# Shaping a minibinder for the chaperone FliS

The target is the flagellar secretion chaperone FliS from Thermotogota: MYNKPNSNPYFENSVNTASPAKLIELLYQNSIERLNKSIKSIENNNLQEANKQIIRVEDIIMELNISLNLEKGGEVAKNLRSLYNFMYAKLLEANTKKDIGILNEVKELLEDLLETWKEVRKKEVKTSRELNAKTLDPKFDLQY

The starting binder is a 64-residue miniprotein: SMSEKDKKKMEELLEMAESVLEKVEKIKEAAGGNESEEEKEQIKELFKELAKLLNAYFKVLLNN

The two are predicted to dock like this:
Amino acid sequence: MYNKPNSNPYFENSVNTASPAKLIELLYQNSIERLNKSIKSIENNNLQEANKQIIRVEDIIMELNISLNLEKGGEVAKNLRSLYNFMYAKLLEANTKKDIGILNEVKELLEDLLETWKEVRKKEVKTSRELNAKTLDPKFDLQY
Amino acid sequence: SMSEKDKKKMEELLEMAESVLEKVEKIKEAAGGNESEEEKEQIKELFKELAKLLNAYFKVLLNN
Repeated sequence: MYNKPNSNPYFENSVNTASPAKLIELLYQNSIERLNKSIKSIENNNLQEANKQIIRVEDIIMELNISLNLEKGGEVAKNLRSLYNFMYAKLLEANTKKDIGILNEVKELLEDLLETWKEVRKKEVKTSRELNAKTLDPKFDLQY
Repeated sequence: SMSEKDKKKMEELLEMAESVLEKVEKIKEAAGGNESEEEKEQIKELFKELAKLLNAYFKVLLNN
């Protein structure tokens, strides 16, 4: 399935130069924006666009999950993996049912995590490096 | 040079997070993959709690 490139040049420039911690923040922000678009699309009965946006969020969650460093992140990384797995499953359900309520629940979880992650990144806390390996592809989301 | 109080709080938060996940697994095991609507709601609330515990953990970390 082909996706058009992201047309926001400030977002693309930020991803291309971002540290691993900043990239994770940008992926959360992009996921929330896409969930808002999917909700709006469902409300407007544009189910093809809703499907496209939800699938992109699923892909982002999978990338975040794959990037987790379970050996160095310990229990925190395992807890995050469990939360990402839950979100992924709920997104699959929401897309099948076109259920805006489920989409909002996932968005709320992402919003809570994003706010905390912004603070972790700004304070240069070692934990951000231990939770996520540098193998996260900074251009992954742009190709979808 | 994280304080002993903060180290203990962070450990407590991770223990609580593990307990939350154990409760989720018990509900899933009892349902055998066929969670009722009530069980689905319970699991949702447990994951909301997990997110709150992780946020609390990071907030303690940020104070050090």

The site lies on the target's helices, where nonpolar V76, L80, L83, F86, L109 and L113 mix with polar N79, S82, E105 and T116. The binder meets it with two helices, chiefly the second. All structures and outcomes here are computed predictions, with no binding measured.

Each design modifies the template, meaning the best design so far. Replacements are always in the binder, and the residues they touch are the target's.

## The middle of helix 2

A51Y puts tyrosine in place of a helix 2 alanine that grazes the target's L83 and L109. For predicted binding, is this an upgrade or a downgrade? A downgrade. No reliable binding position emerges, probably because the ring is too large for the space.

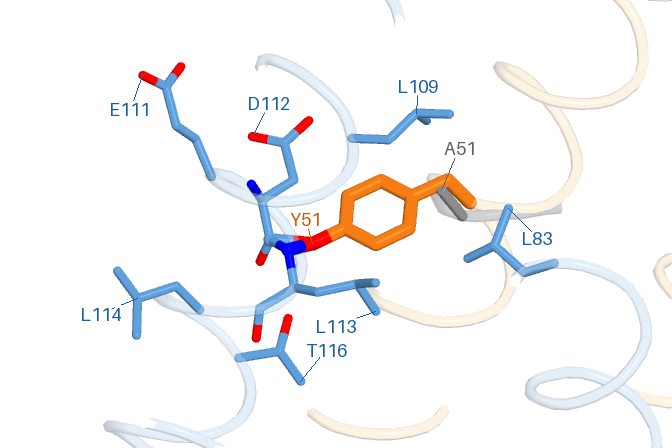
A51Y is shown with the old side chain gray, the new one orange, and target residues including L83, L109 and L113 blue. In every panel, a dashed line is a polar contact in that particular model; only those that persist from model to model count as bonds in the text.

A51T gives the same alanine's place, beside L83 and L109, to threonine. Does it compromise recognition of the target? No, predicted recognition improves, and this becomes the template. T51 rests against L113, while binder N55 gains packing on T116 and binder F58 on W117, although binder L50 leaves N79. A small branched side chain seems to fill the gap without crowding it.

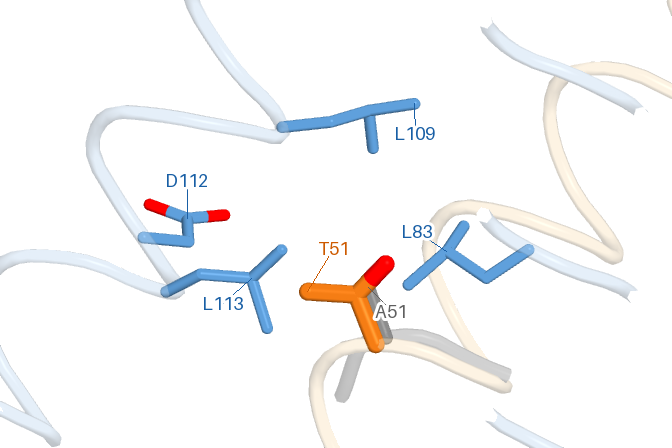
A51T appears among target L83, L109, D112 and L113.

N55L replaces an asparagine one turn along, which lies against T116 and hydrogen-bonds to it and to the backbone of D112. What verdict describes the predicted binding consequence? Decline, and a steep one. The binder no longer docks convincingly. Leucine is similar in size, but its side chain cannot form hydrogen bonds, which suggests that those bonds help position the helix.

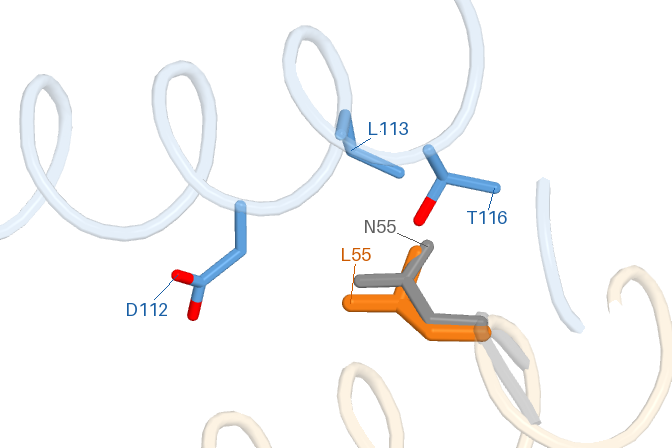
N55L faces target D112, L113 and T116.

K48L swaps a helix 2 lysine that leans on L109 for leucine. Is that an upgrade or a downgrade for modelled binding? A large downgrade, with no dependable placement. Leucine would seem a natural partner for L109, and the contacts do not explain the result.

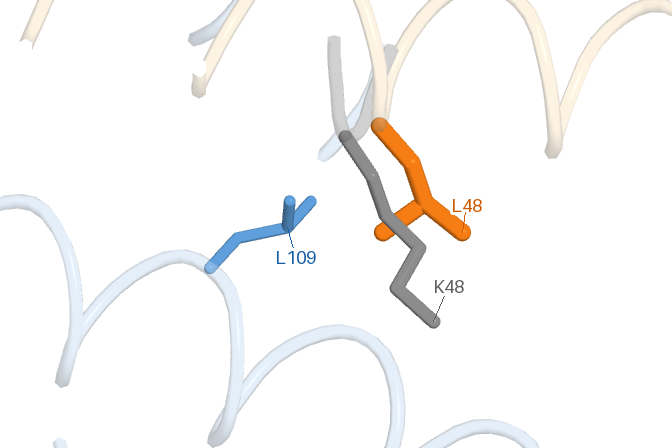
K48L sits beside target L109.

## The ends of helix 2 and the patch around target N79

K40Q and N63Y alter opposite ends of helix 2, where K40 sits near the like-charged K97 and N63 brushes K123. Does the pair compromise recognition? Yes, predicted recognition suffers badly, and the binder's position becomes uncertain. Any relief of charge repulsion is evidently not enough, though neither replacement can be blamed individually.

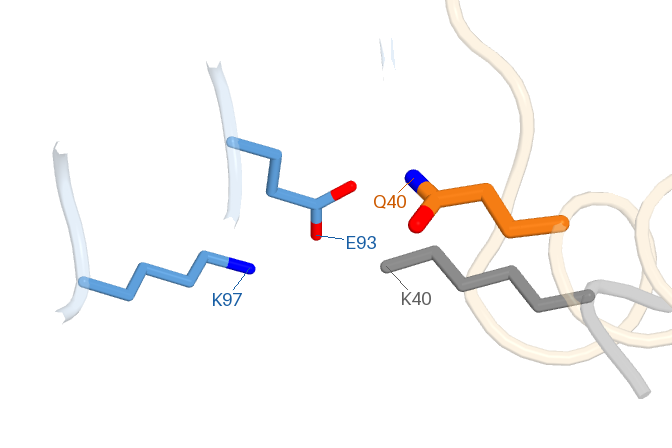
K40Q is drawn with target E93 and K97.

A17M lengthens a helix 1 alanine that only just reaches N79. What is the expected effect on binding? Improvement, by a wide margin, making this the template. M17 packs against N79, binder L14 gains E75, and binder L50 and L54 both gain L83. The long, flexible methionine probably bridges a gap and helps both helices settle.

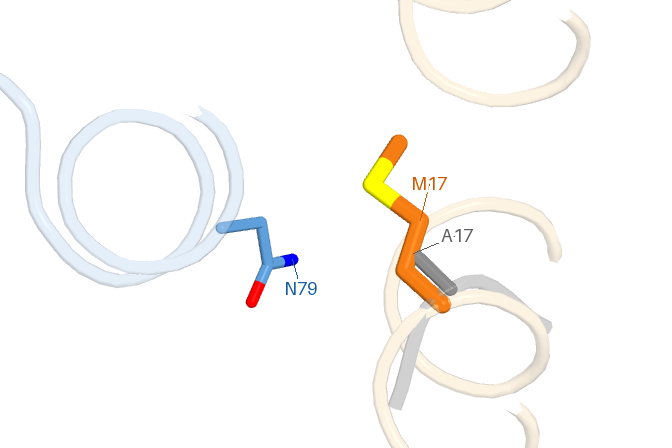
A17M lies next to target N79.

L50A and L62A trim two helix 2 leucines. L50 touches L83, while L62 lies against E119, V120 and K123 and hydrogen-bonds to K123 through its backbone. Is this an upgrade or a downgrade? A severe downgrade in predicted binding, leaving no trustworthy docking arrangement. Lost nonpolar surface is the likely cause, but each leucine's share is unknown.

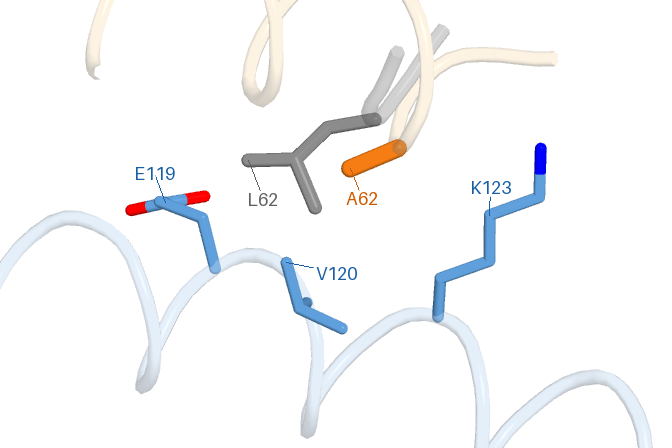
L62A is shown against target E119, V120 and K123.

L50M alone exchanges the leucine on L83 for methionine. Does it compromise recognition? No, predicted recognition is essentially unaffected, and the template keeps L50. M50 turns to N79 and binder F47 gains S82, while binder L21 loses N79 and binder T51 loses L83. These shifts appear to cancel.

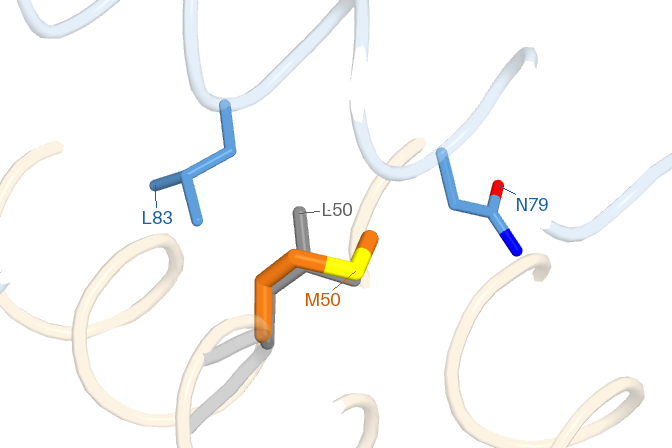
L50M appears with target N79 and L83.

## Along the helices, from target F86 to E119

K44S and F47Y come together on helix 2. K44 packs and forms a salt bridge with E105, and F47 rests on L83 and F86. Which word sums up the predicted change in binding? Improvement, and both enter the template. S44 hydrogen-bonds to E105, Y47 adds S82 to the ring's partners, and binder K40 gains a salt bridge with E93. Tyrosine may suit a nonpolar patch with a polar rim, but the credit belongs to the pair.

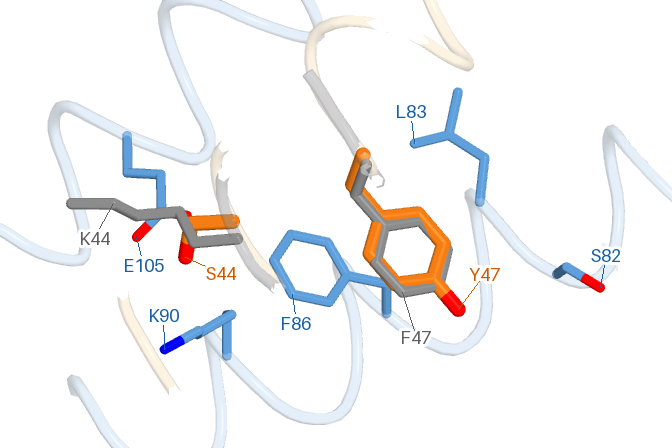
F47Y and K44S face target S82, L83, F86, K90 and E105.

K59H replaces a lysine late in helix 2 that skims T116 and E119. For computed binding, is it an upgrade or a downgrade? Neither; it is a sideways move, and is not kept. H59 only grazes E119, so this position seems peripheral, although binder T51, L54 and N55 each lose some packing.

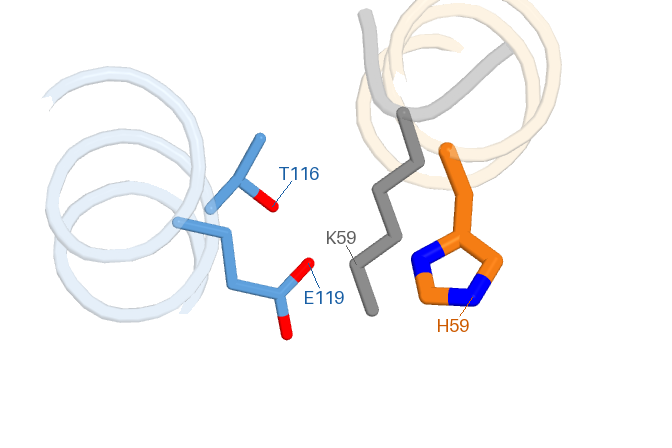
K59H sits near target T116 and E119.

M17Q makes the residue against N79 polar, while Y47F removes the hydroxyl from the ring on S82, L83 and F86. Is recognition compromised? Yes, heavily, in the prediction. The binder shifts, Q17 finds no lasting partner, F47 keeps only L83, and binder L62 loses its backbone hydrogen bond to K123. Since phenylalanine served in earlier templates and methionine helped on its own, losing M17 is plausibly much of the cost.

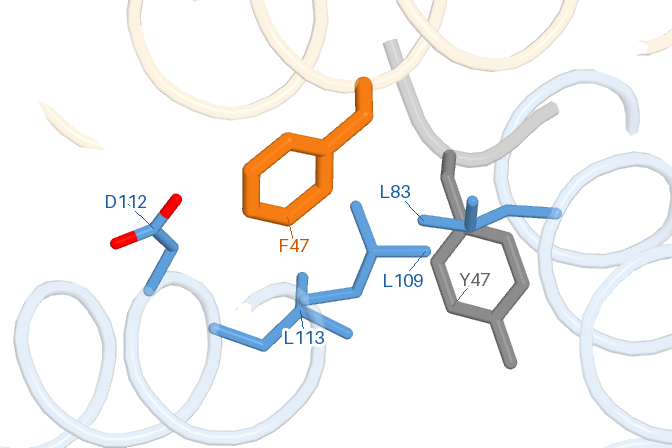
Y47F is shown with target L83, L109, D112 and L113, the old binder laid onto the new pose.

Y47K puts lysine where that same ring covers S82, L83 and F86. What is the modelled binding consequence? Decline, a sharp one, with no credible bound position. A flexible, charged side chain is probably a poor substitute for a flat ring on this largely nonpolar patch.

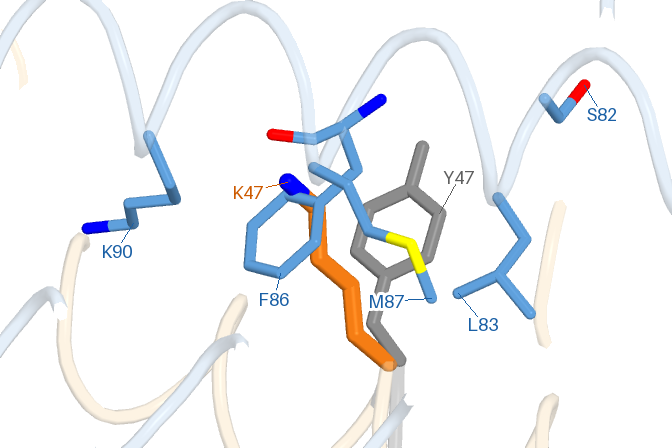
Y47K, laid onto the earlier design's pose, appears with target S82, L83, F86, M87 and K90.

T51W enlarges the threonine nestled among L83, L109 and L113, and N64D changes the terminal loop residue that brushes K123. Upgrade or downgrade? A major downgrade for predicted binding, and the binder cannot be placed with confidence. Crowding by tryptophan would agree with the tyrosine result at position 51, although N64D may contribute.

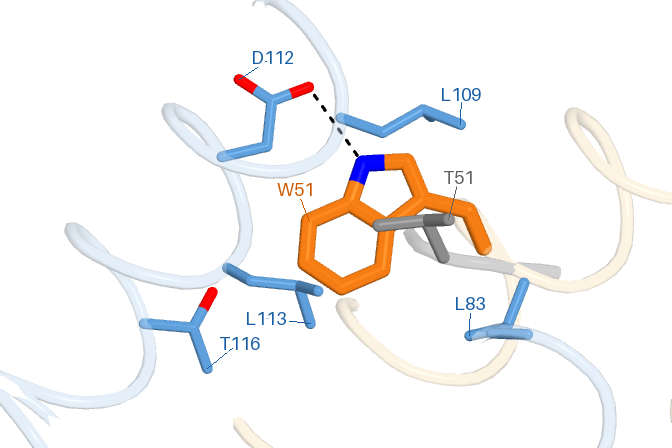
T51W is drawn among target L83, L109, D112, L113 and T116.

## The margins of the interface

On helix 2, S44Y replaces the serine bonded to E105, and L61I changes a leucine with no regular target partner. Do they compromise recognition? No, it is predicted to stay about level, and the template is unchanged. Y44 packs against F86, E105 and L109 and hydrogen-bonds to E108, while I61 grazes T127. Binder K48 gains L109 and binder T51 gains D112, but binder F58 loses W117. Added contacts need not mean a better design.

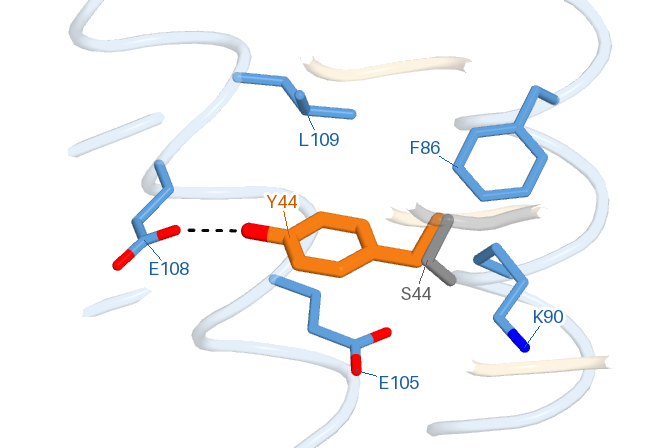
S44Y lies near target F86, K90, E105, E108 and L109.

K9Q neutralizes a helix 1 lysine that makes no sustained contact with the target. What verdict gives the expected effect on binding? None, or close to it, so K9 stays. Q9 also remains clear of the target, which probably explains the indifference.

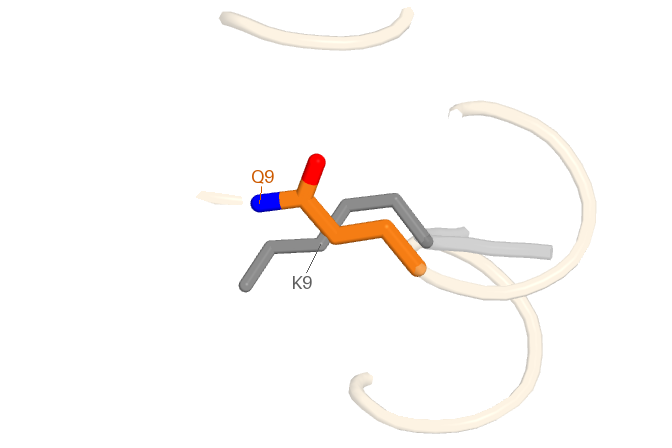
K9Q is shown with no target residue close enough to draw.

## The surface around target V76 and T116

M17L puts a branched side chain in place of the methionine on N79, and Y57F strips the hydroxyl from the helix 2 tyrosine on V76. Is predicted binding upgraded or downgraded? Downgraded, and greatly. Both new residues keep those partners, and binder Y47 gains a hydrogen bond to S82, but binder L14 loses E75 and V76 and binder T51 loses L83. Either replacement might subtly change how the helices sit.

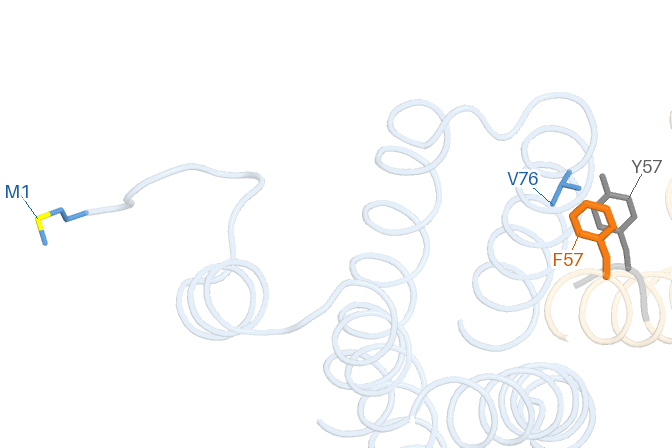
Y57F appears beside target M1 and V76.

L54A shortens a helix 2 leucine that presses on N79, L80 and L83. Does it compromise recognition? Yes, modelled recognition falls a long way. A54 has no stable contact, and although binder F58 now reaches L80, the replacement probably leaves a hollow in the middle of the interface.

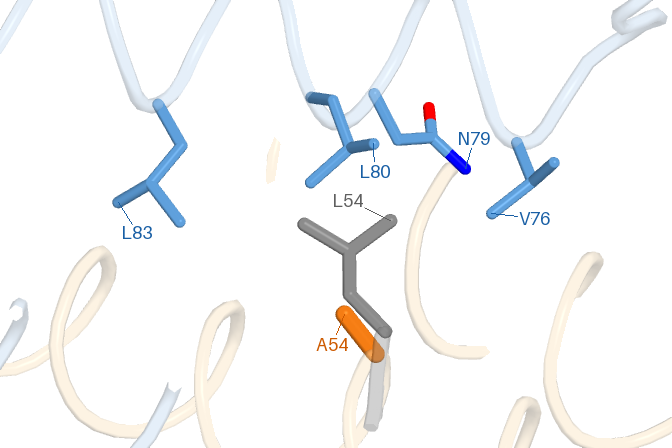
L54A faces target V76, N79, L80 and L83.

E18F replaces a helix 1 glutamate near the like-charged E75, and N55H replaces the asparagine bonded to T116 and the D112 backbone. Which word describes the predicted binding consequence? Decline, and a large one. F18 finds no consistent partner, while H55 keeps its hold on T116 but lacks the D112 bond. Binder T51 and L54 lose L83 and L54 also loses N79, despite new packing of T51 on D112 and binder F58 on V120. Together with N55L, this suggests a specific need for asparagine, though E18F is not cleared.

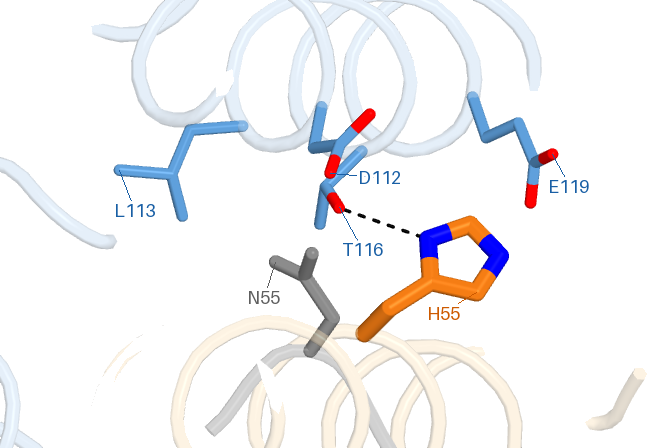
N55H is drawn with target D112, L113, T116 and E119.

## The whole interface

The best design carries A17M, K44S, F47Y and A51T. It is predicted to bind far better than the start, with a confidently modelled interface.

Its sequence is: SMSEKDKKKMEELLEMMESVLEKVEKIKEAAGGNESEEEKEQISELYKELTKLLNAYFKVLLNN

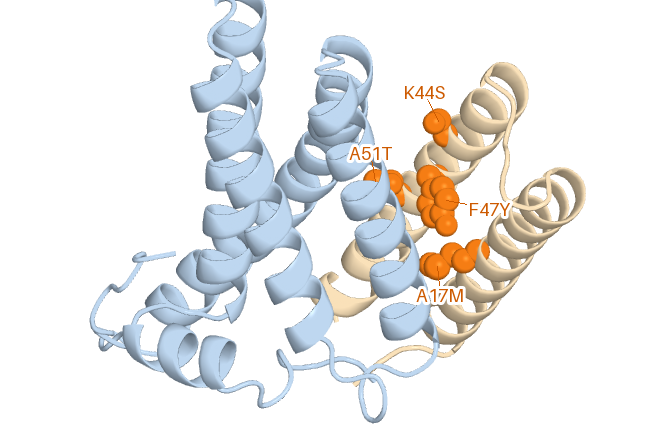
The final complex shows the target in pale blue and the binder in pale orange, with side chains that differ from the start as orange spheres.

The predictions favor a closely fitted, mostly nonpolar face on helix 2. That means an aromatic ring at binder position 47 over target L83 and F86, a small threonine at 51 among L83, L109 and L113, and a full leucine at 54 against N79, L80 and L83. Beside these they favor asparagine at 55, hydrogen-bonded to target T116 and the D112 backbone, and on helix 1 a methionine at 17 reaching target N79. Binder L14, Y57, F58 and L62 extend the packing across target V76, W117 and V120. At the other end, binder S44, which arrives together with Y47, pairs with target E105, and binder K40 with target E93.

The predictions disfavor large rings at binder position 51, lysine at 47, alanine at 54, and leucine at 48 or 55. They tolerate the single replacements K9Q, L50M and K59H without rewarding them. Neither removing a like charge nor adding contacts guarantees better predicted binding, which seems to depend more on matching each side chain's size and hydrogen bonding to its place.